Mutating an antibody Fv against a SpoIIAA-like protein

The target was SpoIIAA-like, from Geothermobacter hydrogeniphilus.

Target sequence: MDLWFDEKNNIAYIVLTGTLNKDIVLEALESTINCDKYKNGMCRLWDLRNADFSELKSEDIMSIATKSCKLSSTVSEVNVAIVVKDDLDYGLSRMFQSYTNRTSQNMVFRTIEEAEQWLMEVG

Starting heavy (HC) and light (LC) variable domains, each numbered sequentially: VH: EVQLVESGGGLVQPGGSLRLSCAASGFTFSYSQMHWVRQAPGKGLEWVASIFVIFGDTYYADSVKGRFTISADTSKNTAYLQMNSLRAEDTAVYYCARANDGSVGDYGGMAYWGQGTLVTVSS VL: DIQMTQSPSSLSASVGDRVTITCRASQSIFHNLAWYQQKPGKAPKLLIYSARFLLSGVPSRFSGSRSGTDFTLTISSLQPEDFATYYCQQYADIPYTFGQGTKVEIK

Modelled complex:
Amino acid sequence: MDLWFDEKNNIAYIVLTGTLNKDIVLEALESTINCDKYKNGMCRLWDLRNADFSELKSEDIMSIATKSCKLSSTVSEVNVAIVVKDDLDYGLSRMFQSYTNRTSQNMVFRTIEEAEQWLMEVG
Amino acid sequence: EVQLVESGGGLVQPGGSLRLSCAASGFTFSYSQMHWVRQAPGKGLEWVASIFVIFGDTYYADSVKGRFTISADTSKNTAYLQMNSLRAEDTAVYYCARANDGSVGDYGGMAYWGQGTLVTVSS
Amino acid sequence: DIQMTQSPSSLSASVGDRVTITCRASQSIFHNLAWYQQKPGKAPKLLIYSARFLLSGVPSRFSGSRSGTDFTLTISSLQPEDFATYYCQQYADIPYTFGQGTKVEIK
Repeated sequence: MDLWFDEKNNIAYIVLTGTLNKDIVLEALESTINCDKYKNGMCRLWDLRNADFSELKSEDIMSIATKSCKLSSTVSEVNVAIVVKDDLDYGLSRMFQSYTNRTSQNMVFRTIEEAEQWLMEVG
Repeated sequence: EVQLVESGGGLVQPGGSLRLSCAASGFTFSYSQMHWVRQAPGKGLEWVASIFVIFGDTYYADSVKGRFTISADTSKNTAYLQMNSLRAEDTAVYYCARANDGSVGDYGGMAYWGQGTLVTVSS
Repeated sequence: DIQMTQSPSSLSASVGDRVTITCRASQSIFHNLAWYQQKPGKAPKLLIYSARFLLSGVPSRFSGSRSGTDFTLTISSLQPEDFATYYCQQYADIPYTFGQGTKVEIK
């Protein structure tokens, strides 16, 4: 996991690579929120373009959605961008988005540039 | 280019059955979320059913639950709506629709629609 | 279930008028709202997603906004091709629900 912060634009960048499972995703979220450089109210951008979603199952997507909502409740609600490359990864990220739309602002993109534009425009 | 073509509409008596098809092309069908939306004559739009094709997870409006079944056949890139125990209030144009896969950065909502197929439930 | 209350149900306007259509969600949906245009005998056409973002190819005279659970579609200068029925739709939670529609007619 690579984690870095753009303090000027108030965005935390989370980069995951390799094969994902629910524990990797949830641990990354927890590590981000608890990092000293993470300021309450920072938006989050997940760069998953080099991540592999092929081992994730329906139950994993639901579990990630449920547990991420609980974990995120410990900080201010913010907009979250998810950036993916492959059609499978996009489809699964949209499924995740679908389960969280009522409780959070998650959006899925194909490029970093679109994600950054959206984060800055919805504030 | 994304195309959705509905078929299978027609006249059916109350209590009868009908199967609608939505032939899809121009995108990776297996990773898509597909919808059926209906519109009674002179009325507004009503969501009917959705499927996340990759896992086969299905969701239904209360008005059709137990009577309609959405399904997908990935070998044929086709979604189906099996309609049983049809009632006069099921008379509508039935559209299949697809959420965008994000290839052009437009997310959320139903970006692609078929032209619809008419179902008439009448004695 | 999340209900979408759309208003007005219809309006009459002239070419060049500013037109405003509103939807209210019965509970919080954040930005998970779409606006559609539908002409008679045609399928709906997505105009706006995420409350305010225009689909590629949609004219810039269309705009969307959000204030809490209140959502607005604005056409800044109505054109002849804009006479249609408009629907809002929430995609925050199943069942997905549409507003009742607003018919925009020529005066």

All structures and outcomes here were predicted by computation, and none came from an assay.

1. The first mutant changed F to G at HC position 55, in CDR-H2, where the ring had packed against target K57, S58, L92 and M95. The modelled interface deteriorated relative to the starting design. No reliable pose emerged, perhaps because this particular design needed the ring's hydrophobic contact to settle on the target.

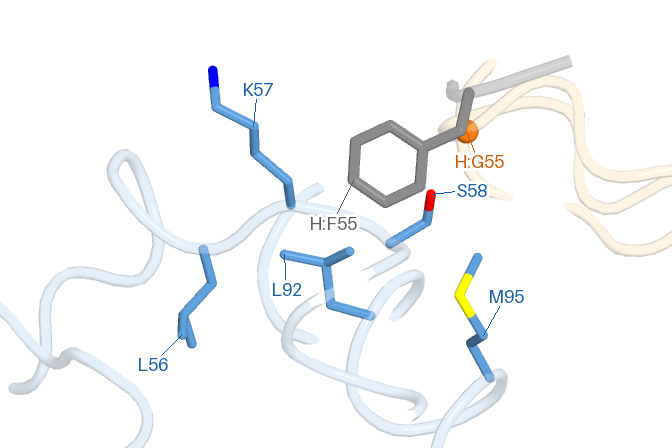
HC F55 to G near target K57, S58, L92 and M95, with the old side chain gray, the new one orange and target residues blue. Each close-up shows one of several predicted models, with close polar atoms joined by dashes; the discussion ignores those that don't recur across predictions.

2. This mutant paired F to D at HC position 52 with N to Q at LC position 32. The phenylalanine had rested on target M95 and S98, while the asparagine hydrogen-bonded to the backbone of target N101. The modelled interface deteriorated sharply, and the binder could not be placed with confidence. Burying a carboxylate against methionine is costly, and the longer amide may have overshot its partner, but neither mutation was tested alone.

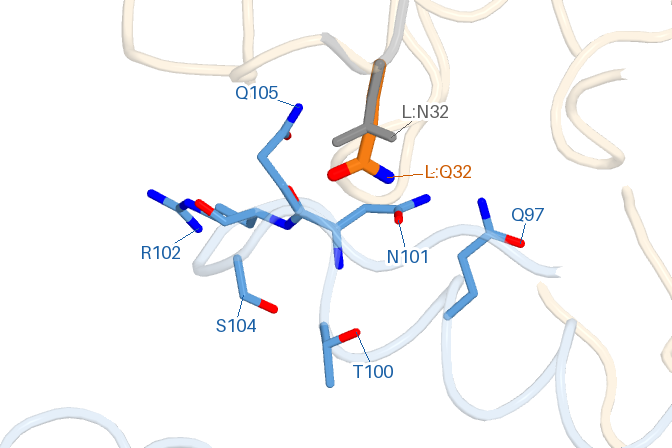
LC N32 to Q near target N101 and R102, with the mutant laid onto the earlier pose.

3. Next came G to V at HC position 102, in CDR-H3, whose backbone had hydrogen-bonded to target Y90. The result was a deterioration of the modelled interface. Valine only grazed Y90, neighbouring HC D101 lost its packing on that tyrosine and its backbone bond to target R110, and HC T28 stopped packing on target D87. The loop probably needed a shape that glycine adopts more easily.

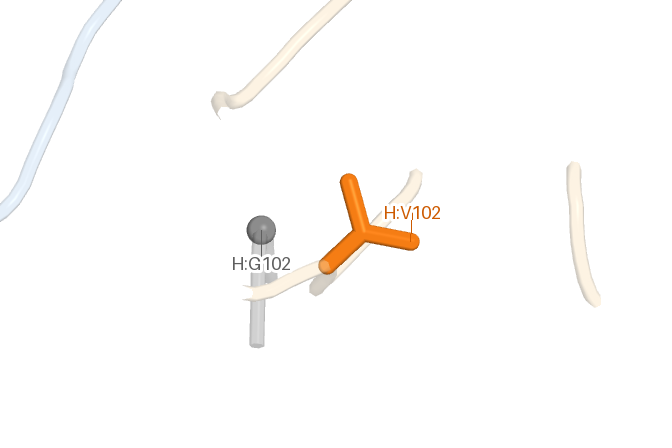
HC G102 to V, with the old binder laid onto the new pose and no target residue near enough to draw.

4. The mutation here was Y to D at HC position 31, in CDR-H1, where tyrosine had lain against target D87 and L88. The modelled interface deteriorated badly. No dependable pose was found, plausibly because aspartate stripped cover from the leucine and put a negative charge beside D87.

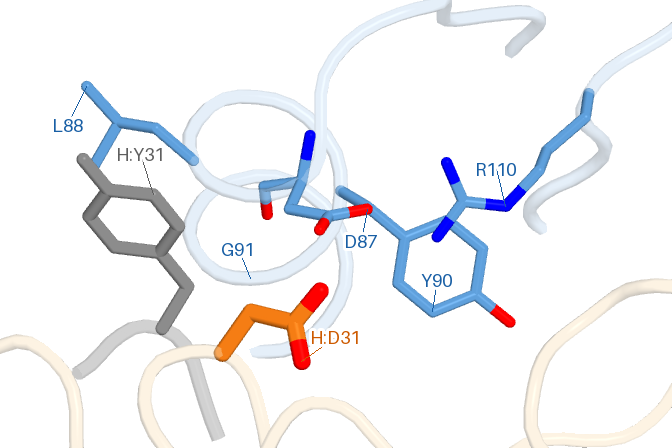
HC Y31 to D near target D87, L88 and Y90.

5. This mutant combined Q to E at HC position 33 with R to I at LC position 52. The glutamine had brushed target S98, and the arginine had packed on target E121 and bonded to its backbone. The modelled interface improved, making this the best design so far. HC E33 formed a salt bridge with target R94, LC I52 packed on target E121 and V122, and HC Y107 gained a hydrogen bond to target E114. Charge pairing and nonpolar contact apparently outweighed lost LC hydrogen bonds to target R102 and S98, though the credit could not be divided between the mutations.

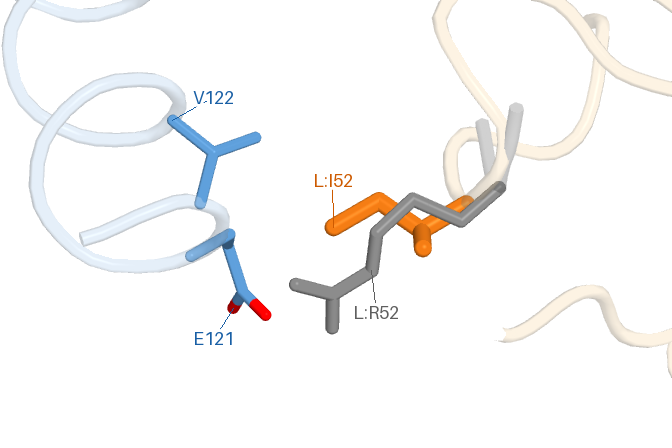
LC R52 to I beside target E121 and V122.

6. The mutations were G to M at HC position 102, then only lightly touching target Y90 and R110, and F to M at LC position 53, which packed on target W118 and E121. Against the best design so far, the modelled interface deteriorated greatly. LC M53 kept both partners, but HC D101 again lost its backbone bond to R110. That echo of the valine mutant suggested trouble at position 102, although losing the LC ring may also have mattered.

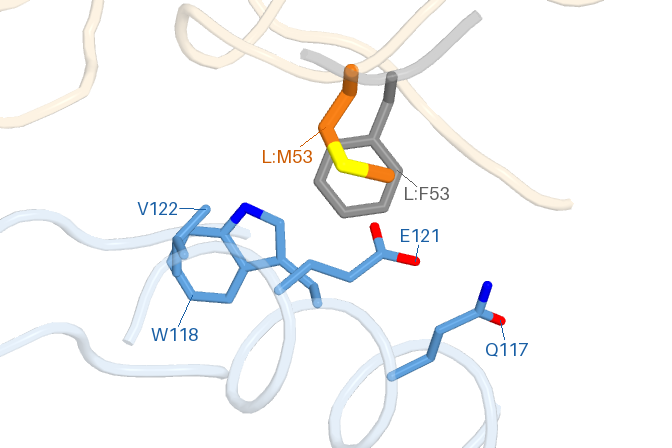
LC F53 to M near target W118, E121 and V122.

7. This mutant changed A to P at HC position 99, a CDR-H3 residue with no lasting target contact. An improvement in the modelled interface followed, and the proline was carried forward. It made no lasting contact either, so contacts did not explain the gain. Proline restricts the backbone and may have steadied the loop.

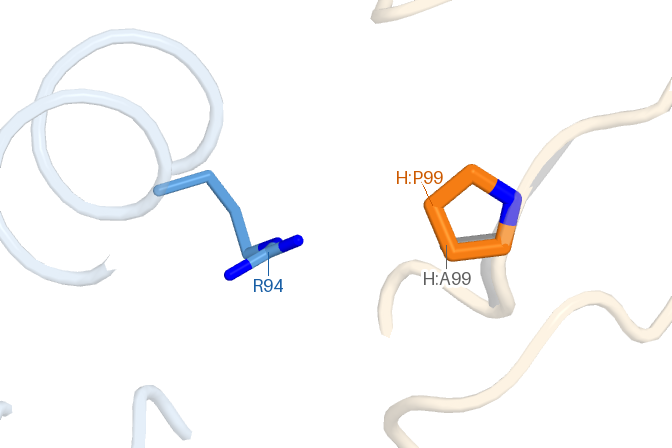
HC A99 to P near target R94.

8. F to G at HC position 55 was tried on the updated design, where the ring still covered target K57, S58, L92 and M95. The modelled interface was essentially unchanged, and phenylalanine stayed. Glycine merely skimmed S58, while HC I54 picked up packing on target G91. The mutations accepted since the first mutant may have made the ring dispensable.

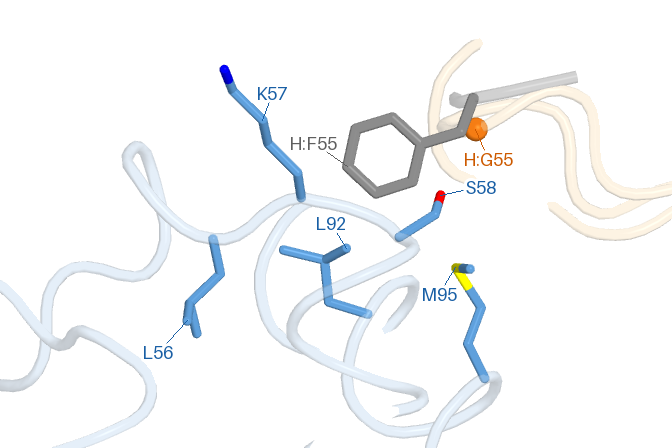
HC F55 to G near target K57, S58, L92 and M95.

9. This mutant joined S to G at HC position 103, which had no stable target contact, with Y to W at LC position 96, which grazed target S98. The modelled interface suffered a large deterioration. Neither replacement added contact of its own, while the salt bridge from HC D101 to target R110 and the packing of HC Y107 on target Y90 disappeared. A looser loop or the bulkier ring could have displaced CDR-H3.

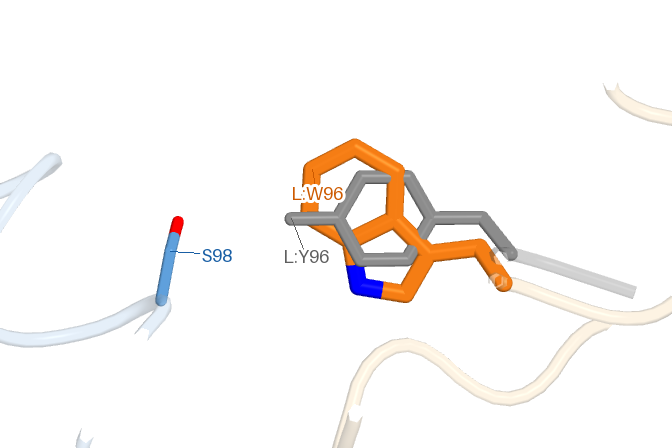
LC Y96 to W beside target S98.

10. Here F to G at HC position 55 came with G to A at HC position 105. The ring had the same partners as before, and G105 lightly touched target E114. The modelled interface held about level, so neither mutation was kept. HC I54 again reached target G91, HC Y59 lost its bond to target Y99, and the alanine made no steady contact. The extra methyl seemed to matter little.

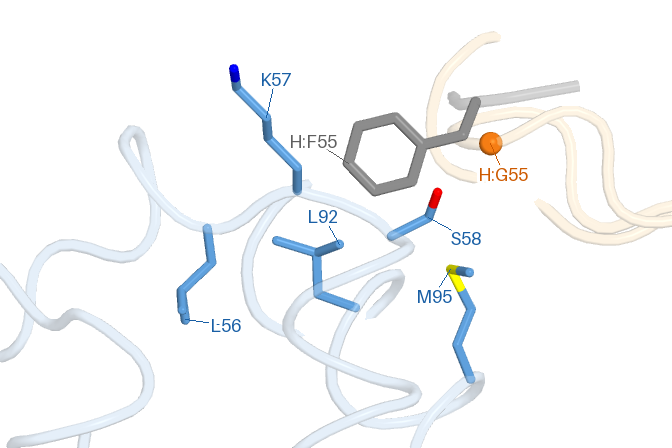
HC F55 to G near target L56, K57, S58, L92 and M95.

11. The next pair was D to S at HC position 57, which hydrogen-bonded to target S58, and G to L at HC position 102, which skimmed target Y90 and R110. The modelled interface deteriorated severely, leaving no trustworthy pose. Serine may have been too short to keep the bond, but every mutant replacing G102 had fared poorly, so leucine was also suspect.

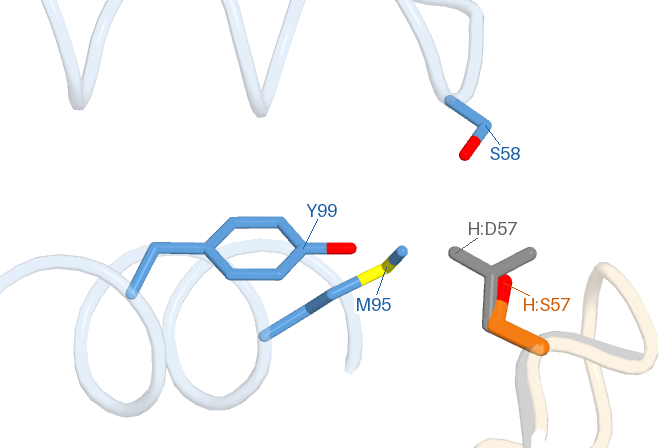
HC D57 to S near target S58, M95 and Y99.

12. This mutant changed F to L at HC position 55, on the target patch around L92 and M95, and Y to R at HC position 59, which packed on and hydrogen-bonded to target Y99. A steep deterioration of the modelled interface resulted. Leucine kept the ring's partners, arginine bonded to target S98 instead, and HC Y107 lost packing on target Y90, V108 and F109. Since this design tolerated even glycine at 55, arginine was the likelier cause, though it was not isolated.

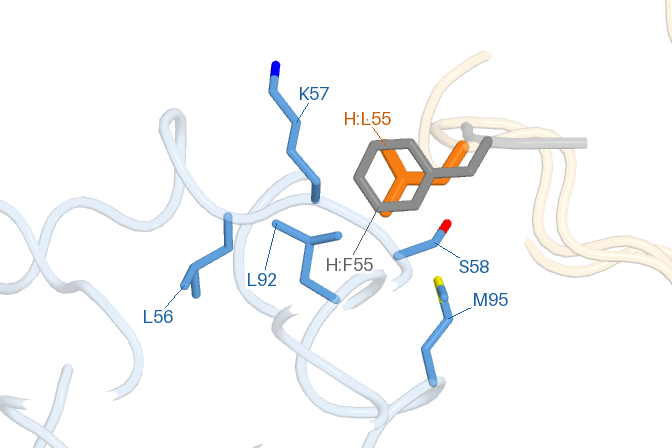
HC F55 to L near target K57, S58, L92 and M95.

13. The mutations were M to F at HC position 110, without steady target contact, and Y to E at LC position 91, which brushed target Q97 and N101. The modelled interface improved, and both entered the best design so far. HC F110 still had no steady contact and LC E91 only grazed N101, so contacts left the gain unexplained. Altered packing between HC and LC was one possibility.

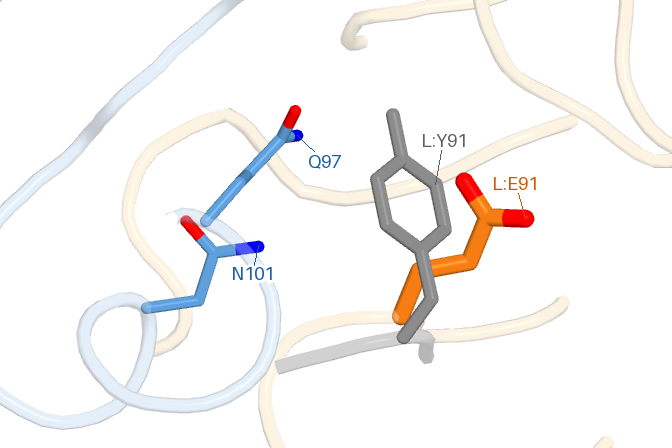
LC Y91 to E near target Q97 and N101.

14. This mutant had F to L at HC position 52, which packed on target R94, M95 and S98, and Y to T at LC framework position 49, which packed on target M107. The modelled interface deteriorated. Leucine retained only M95, and threonine lost M107. The smaller side chains probably covered too little surface, although their separate effects were unknown.

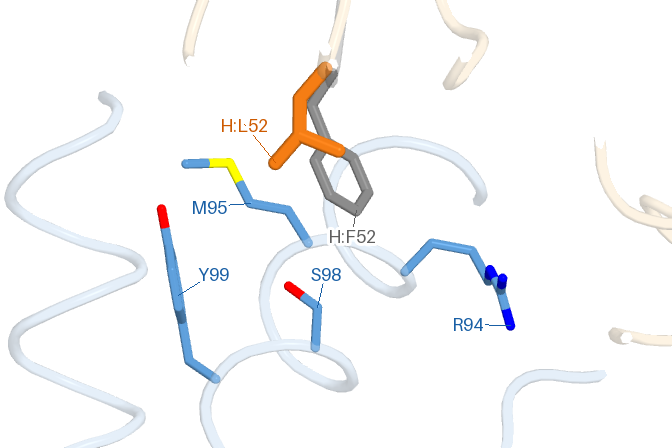
HC F52 to L near target R94, M95 and S98.

The overall best was mutant 13, carrying HC E33, P99 and F110 with LC I52 and E91. Its modelled interface was confidently predicted and greatly improved over the start.

Final sequence: VH: EVQLVESGGGLVQPGGSLRLSCAASGFTFSYSEMHWVRQAPGKGLEWVASIFVIFGDTYYADSVKGRFTISADTSKNTAYLQMNSLRAEDTAVYYCARPNDGSVGDYGGFAYWGQGTLVTVSS VL: DIQMTQSPSSLSASVGDRVTITCRASQSIFHNLAWYQQKPGKAPKLLIYSAIFLLSGVPSRFSGSRSGTDFTLTISSLQPEDFATYYCQQEADIPYTFGQGTKVEIK

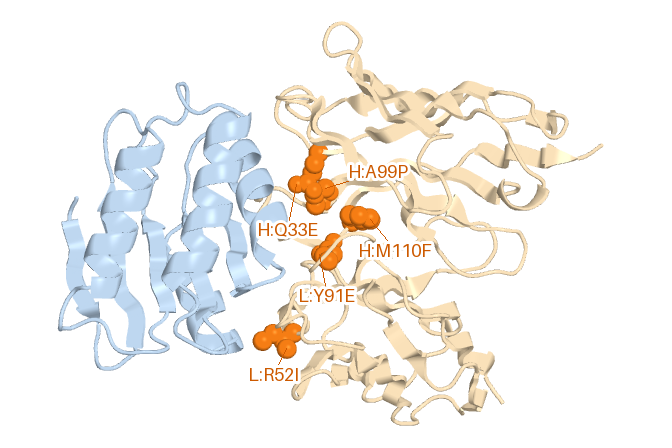
The final complex, with the target pale blue, the binder pale orange and side chains that differ from the start as orange spheres.

The predictions favored aromatic cover on the target's helices: HC Y31 on target D87 and L88, HC F52 on target R94 and M95, and HC Y59 hydrogen-bonded to target Y99. HC Y107 spanned target Y90 and M107 through R110, while LC F30 and H31 covered target Q105 and LC F53 lay on target W118. Target arginines suited acidic partners, with HC E33 at R94, HC D101 at R110 and LC D93 at R102. The models also favored proline at HC 99 and glycine at HC 102, whereas the ring at HC 55 became optional. They argued against aspartate at HC 31, bulk at HC 102 and, less certainly because those mutations came in pairs, giving up the rings at HC 52, HC 59 or LC 49.